# Reading a minibinder's interface with FliW

A phenylalanine lies on a strand at the binding site of flagellar assembly factor FliW from Micrococcales, with a proline, a valine and two arginines nearby. This protein is our target, and we compare variants of a 79-residue helical minibinder against it. Every structure and every change in binding here comes from prediction, not measurement.

Target sequence: MSTLVFEQPMPGLDPHTVYELDAVDGADGVFSLRPSDAPDVRLFVLEAAVYAPEYAPEVERASAEVGLGPGDSPRLLVVATPGESGTSVNLAAPVVVNESEGRAVQAILEGWDLRAPLP

Starting binder sequence: MSEEDREIRELTLILITVMEGHGLRALMRRAMFIEDEDELDRRIEEFMSRFFKGGDPRYFREVKAEMRRRIEELRRAAQ

Predicted complex (target, then binder):
Amino acid sequence: MSTLVFEQPMPGLDPHTVYELDAVDGADGVFSLRPSDAPDVRLFVLEAAVYAPEYAPEVERASAEVGLGPGDSPRLLVVATPGESGTSVNLAAPVVVNESEGRAVQAILEGWDLRAPLP
Amino acid sequence: MSEEDREIRELTLILITVMEGHGLRALMRRAMFIEDEDELDRRIEEFMSRFFKGGDPRYFREVKAEMRRRIEELRRAAQ
Repeated sequence: MSTLVFEQPMPGLDPHTVYELDAVDGADGVFSLRPSDAPDVRLFVLEAAVYAPEYAPEVERASAEVGLGPGDSPRLLVVATPGESGTSVNLAAPVVVNESEGRAVQAILEGWDLRAPLP
Repeated sequence: MSEEDREIRELTLILITVMEGHGLRALMRRAMFIEDEDELDRRIEEFMSRFFKGGDPRYFREVKAEMRRRIEELRRAAQ
């Protein structure tokens, strides 16, 4: 379990900024993400480095917002939405994480799919 | 439906999709022709243990059950 503090609430998730990121035991790179004060609210997120290794968005503004410099690599998490016909991931709005400080922000990107399949 | 049941179902669906990118689709197409149920279970468990590196047996059972349901759907569609 780790704590992420978002620079501002994610769209549609006002007023929550403090989240607990919990690894799904036995499934590398799969996490639940819950507000610390509202555990009934839950997202699933995937480690992009594991499940979308070619995903290389330009996130310099979001990286700077969470305290990363030009030589630093952000951790990228993508929200997964399960469905009976398949799971989609939001490649247009990655969660950009400064892992060393536990700071996060959800970036909004042009040119990426809001509901992408995995692979 | 309980919140716990919904969470387990959602996680199961996510895990199936993740595994589809790591060879599950090919496995299921071969597995639909396996008539020996013990051999089928062994093939499924071998695949899952390559993907899961330890973990909670509940997820293993729920994902395995979903894989078996999908294999049955493939068998019926091929008739």

The starting binder lays its first helix across that phenylalanine, target F44. Target residues are always labelled as such, and all others belong to the binder. Each candidate is made from, and compared with, the current lead, meaning the best design so far.

## 1. T17S+Y59L

T17, in helix 1, hydrogen-bonds to the side chain and backbone of target T87 and rests against target T87 and L118. Y59, in helix 4, leans on target V24. Per the model, binding after T17S+Y59L moves upward relative to the start, and this candidate becomes the current lead.

S17 keeps the hydrogen bonds but leaves target L118, while L59 only grazes target V24. E10 gains contact with target F44, L13 gains target G83 and E84, and I14 loses target A80. Helix 1 may be settling differently, though neither mutation can be credited alone.

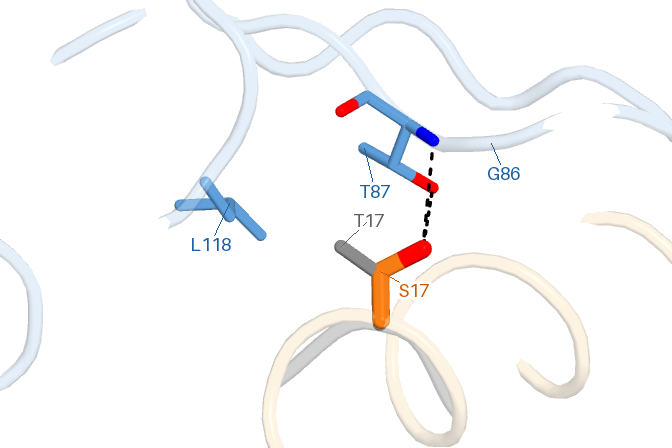
T17S beside target G86, T87 and L118, with the old side chain gray, the new one orange and target residues blue. Each close-up shows one of several predicted models, with close polar atoms joined by dashes; some don't hold up in repeat predictions, and the text doesn't count them.

## 2. L15D

L15, in helix 1, makes only glancing contact with target A27 and V30. The predicted effect of L15D on binding is strongly detrimental, and the current lead stands.

The model cannot place this candidate on the target with confidence, so there are no new contacts to read. A plausible explanation is that aspartate must shed water beside nonpolar residues that offer its charge no partner.

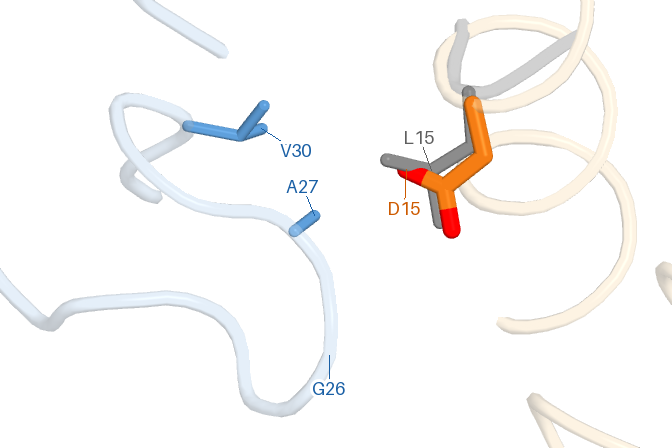
L15D with target G26, A27 and V30.

## 3. L13Q+F51Y

L13, in helix 1, lies against target P82, G83 and E84 and makes a backbone hydrogen bond to target T87. F51, in helix 3, brushes target G26 and A27. When L13Q+F51Y is introduced into the current lead, predicted binding declines, and the pair is dropped.

Q13 retains only target P82, and R9 loses its salt bridge to target E84. Y51 stays as peripheral as F51. The contacts suggest that losing the leucine is the cost, although the mutations are not tested separately.

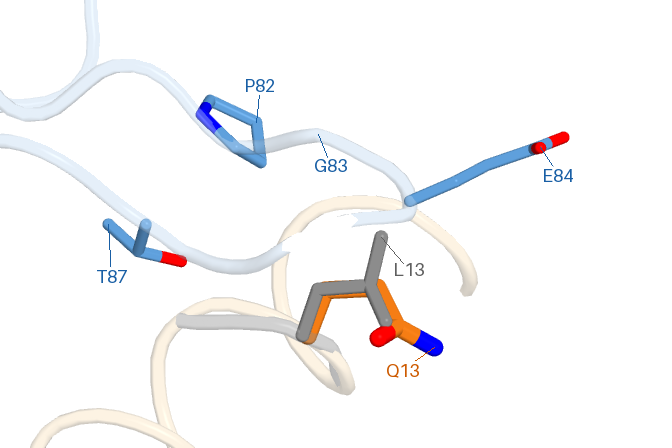
L13Q with target P82, G83, E84 and T87.

## 4. F52Q+D56K

Both positions lie in the loop between helices 3 and 4, where F52 skims target G26 and D56 skims target D25. F52Q+D56K is a predicted loss for binding and is not kept.

Q52 sits more closely on target G26, K56 has no lasting target contact, and L15 meets target A27. These contacts do not explain the loss. Perhaps the phenylalanine ring helps hold the binder's loop in shape.

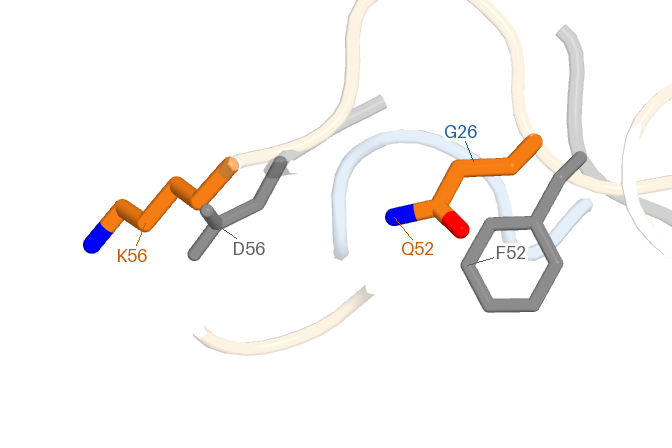
F52Q+D56K with target G26.

## 5. E3A

E3, near the start of helix 1, forms a salt bridge with target R42. The E3A change is neutral for predicted binding, so the current lead keeps E3.

A3 makes no sustained contact, and E7 stops packing against target R42. The lost bridge may be dispensable because E10 also pairs with that arginine, and an exposed ion pair at an interface edge often contributes little.

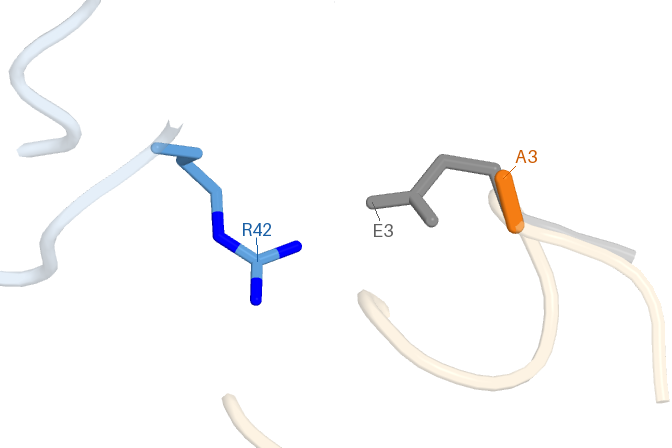
E3A with target R42.

## 6. E7A+I14V

In helix 1, E7 forms a salt bridge with target R34 and lies along target R42, while I14 covers target F44 and P82. Given E7A+I14V, the model expects greatly diminished binding, and both mutations are discarded.

A7 still touches target R42 but cannot pair with target R34. V14, one carbon smaller than isoleucine, keeps target P82 but loses target F44. L15 gains target V30, and L13 loses target E84. The missing charge, the thinner hydrophobic packing or both could be responsible.

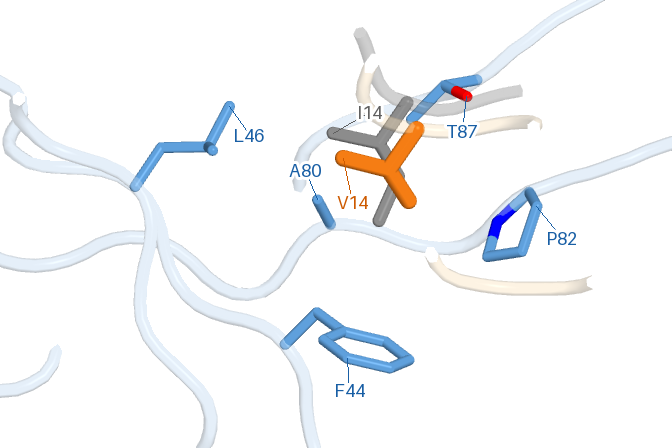
I14V with target F44, L46, A80, P82 and T87.

## 7. E10F

E10, in helix 1, pairs with target R42 and also packs against target F44 and P82. Per the model, binding after E10F moves sharply downward, leaving the current lead in place.

F10 still contacts target F44 and P82, but the salt bridge is gone, and L13 loses target G83 and E84. Glutamate apparently does two jobs here, packing with its methylene groups and pairing with its charged tip. An aromatic ring can replace only the packing.

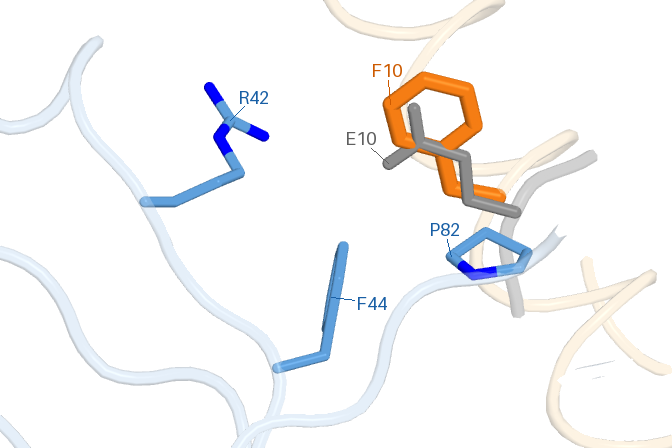
E10F with target R42, F44 and P82.

## 8. V18I+L27F

V18, late in helix 1, rests on target Y51, while L27 in helix 2 has no persistent target contact. The computed effect of V18I+L27F on binding is favorable, and both mutations join the current lead.

I18 still meets target Y51, F27 remains off the interface, and F52 now settles on target G26. Isoleucine may fill the space beside the tyrosine better, or F27 may adjust the binder's own packing. This pair cannot distinguish those explanations.

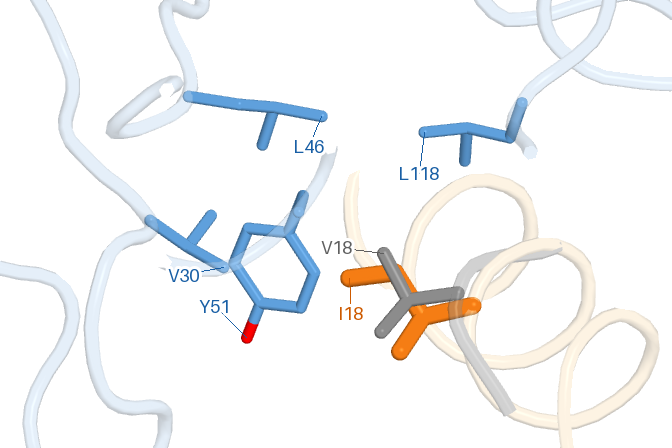
V18I with target V30, L46, Y51 and L118.

## 9. E7D

In the current lead, E7 pairs with target R34 and lies against target R42 and F44. When E7D is introduced, modelled binding holds steady, and E7 is retained.

The shorter D7 bridges both target R34 and R42 and still touches target F44, while E3 loses its bridge to target R42. The ion pairs seem simply to rearrange, suggesting that charge matters more here than side-chain length.

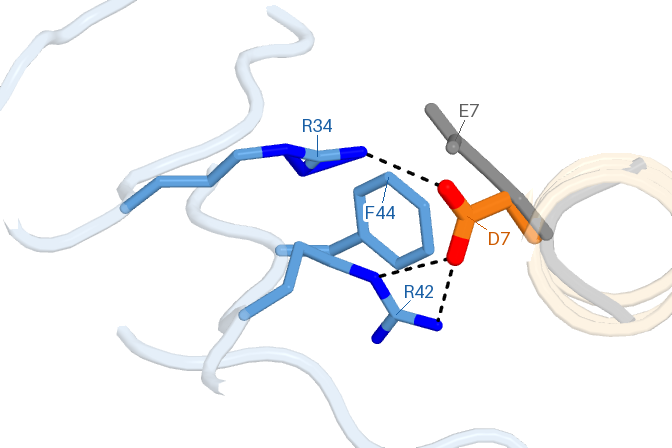
E7D with target R34, R42 and F44.

## 10. E7V+S17R

E7 supplies the salt bridge to target R34, and S17, farther along helix 1, supplies hydrogen bonds to target T87. E7V+S17R is a large predicted loss for binding and is set aside.

V7 keeps only its packing against target R42. R17 touches target T87 without hydrogen-bonding to it. Losing polar attachments toward both ends of the helix probably explains the result, but we cannot apportion the cost.

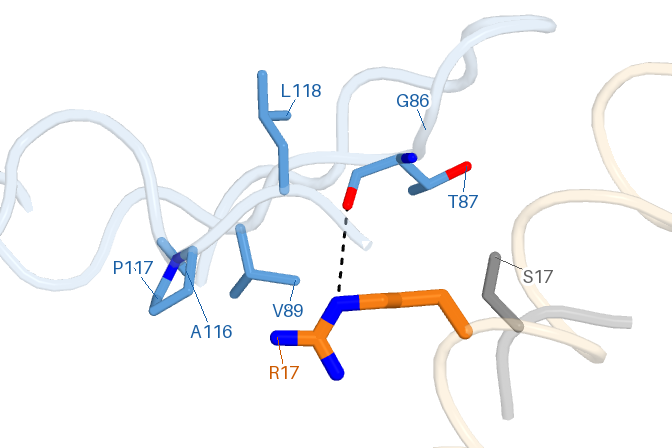
S17R with target G86, T87, V89, A116, P117 and L118.

## 11. G55L

G55, in the loop before helix 4, scarcely reaches target D25 and G26. The G55L change helps predicted binding and enters the current lead.

L55 packs against target G26, while F52 gives up that contact. Because the target glycine has no side chain, its backbone is accessible, and leucine plausibly provides a well-sized nonpolar cover for it.

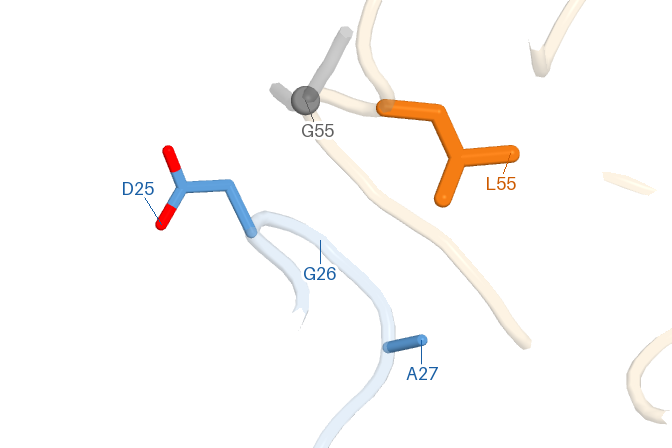
G55L with target D25, G26 and A27.

## 12. S17Q

S17 touches target T87 and hydrogen-bonds to both its side chain and its backbone. Given S17Q, the model expects essentially unaltered binding, so serine stays.

Q17 keeps the bond to the backbone but loses the one to the side chain. Both Q17 and I18 now reach target L118. The added packing may offset the lost hydrogen bond.

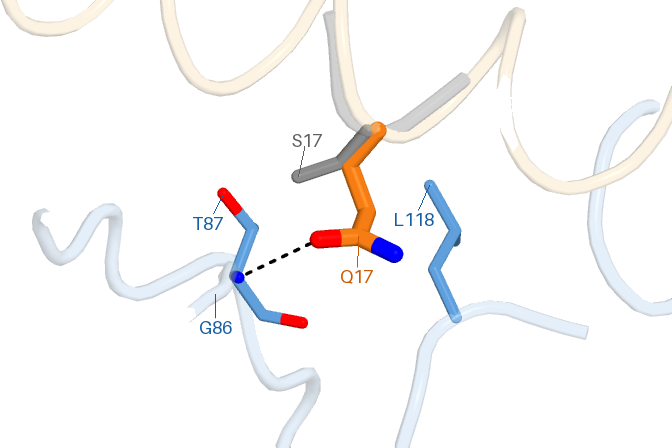
S17Q with target G86, T87 and L118.

## 13. G21P+L55M

G21, at the end of helix 1, lightly touches target P119, and L55 covers target G26. Per the model, binding after G21P+L55M moves neither up nor down, and the current lead is unchanged.

P21 rests on target P119, while M55 and F52 both contact target G26. Methionine seems a reasonable substitute for leucine, being flexible and nonpolar, although opposing effects of the two mutations could be cancelling.

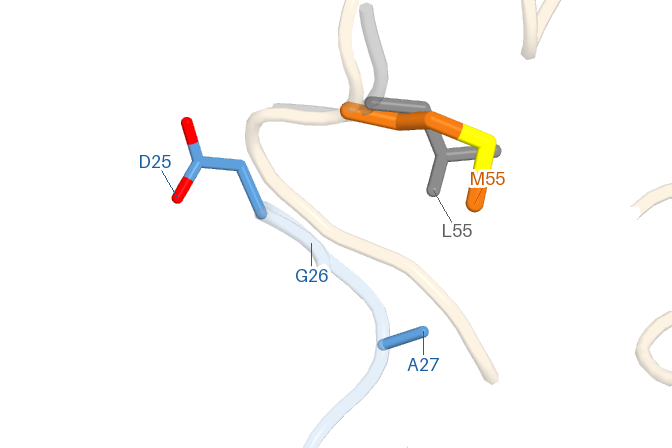
L55M with target D25, G26 and A27.

## 14. L11M+L55F

L11, in helix 1, nestles against target V24 and F44, and L55 sits on target G26. The predicted effect of L11M+L55F on binding is strongly detrimental, so neither mutation is kept.

M11 has the same partners as leucine, but E7 loses target F44, and F55 only grazes target D25 and G26. The rigid ring may fit the target loop poorly, or methionine may disturb the packing around target F44.

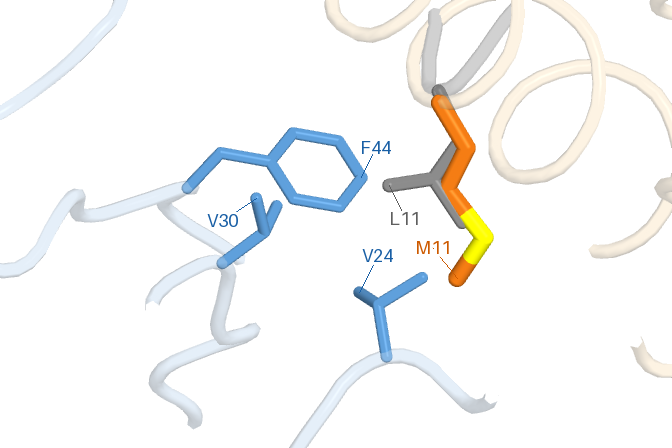
L11M with target V24, V30 and F44.

## 15. D56K+P57S

Loop residue D56 has marginal contact with target D25, and P57, in helix 4, has no stable target partner. When D56K+P57S is introduced into the current lead, computed binding holds steady, and the pair is not adopted.

K56 remains marginal, S57 stays clear of the target, and L15 gains target A27. Charge at position 56 appears to matter little. This points toward F52Q as the cost in candidate 4, without proving it.

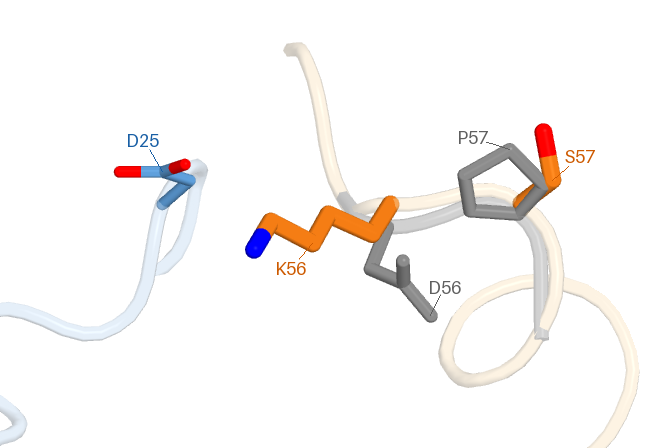
D56K+P57S with target D25.

## 16. L55R

L55 lies on target G26, next to the acidic target D25. L55R is a large predicted loss for binding, so leucine remains.

R55 makes a hydrogen bond to target D25 involving the backbone, but forms no salt bridge. Its packing on target G26 disappears, as does a contact between F52 and target A27. The new polar contact probably cannot repay the lost nonpolar fit.

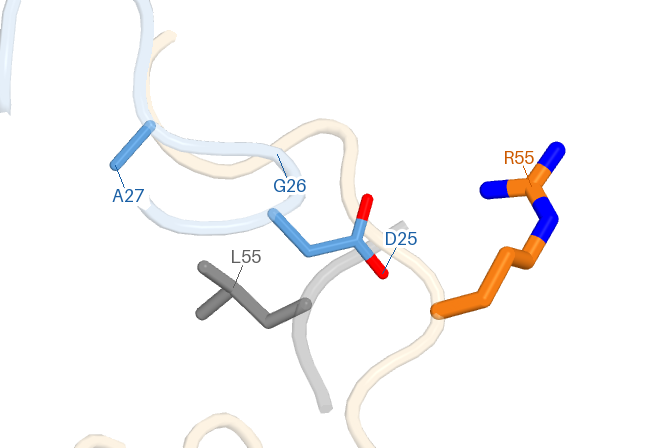
L55R with target D25, G26 and A27.

## What FliW wants from a binder

The best design overall is candidate 11, which carries T17S+V18I+L27F+G55L+Y59L. It is predicted to bind far better than the start, and its interface is modelled with confidence.

Final binder sequence: MSEEDREIRELTLILISIMEGHGLRAFMRRAMFIEDEDELDRRIEEFMSRFFKGLDPRLFREVKAEMRRRIEELRRAAQ

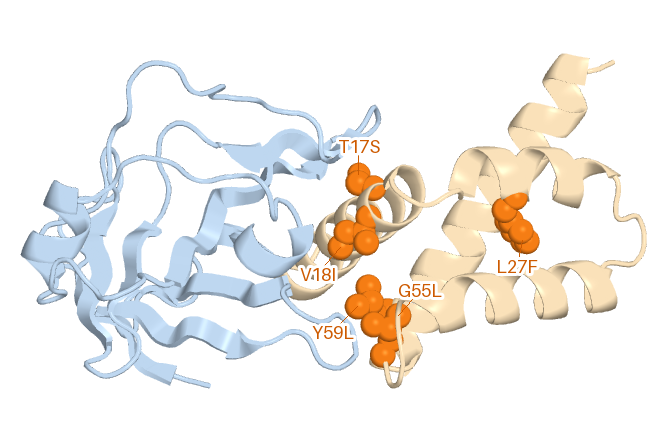
The whole final complex, with the target pale blue, the binder pale orange and side chains that differ from the start as orange spheres.

The predictions favor an interface carried by helix 1, with acidic residues at positions 7 and 10 facing target R34 and R42. Either aspartate or glutamate serves at 7, and the acid at 3 is dispensable. Alongside them, aliphatic L11, L13 and I14 cover the patch formed by target V24, F44 and P82, while R9 pairs with target E84. Position 17 suits a neutral side chain that hydrogen-bonds to target T87, such as serine or glutamine, and position 18 suits a branched hydrophobic residue against target Y51.

The binder's loop provides a second attachment, where F52 touches target A27 and the K53 backbone hydrogen-bonds to the backbone of target G26. Here the predictions favor leucine at 55, with methionine apparently tolerated.

They argue most directly against aspartate at 15, phenylalanine at 10 and arginine at 55. Removing the acid at 7, shortening I14, placing glutamine at 13 or 52, and introducing M11, R17 or F55 also look unfavorable, although that evidence comes only from paired mutations.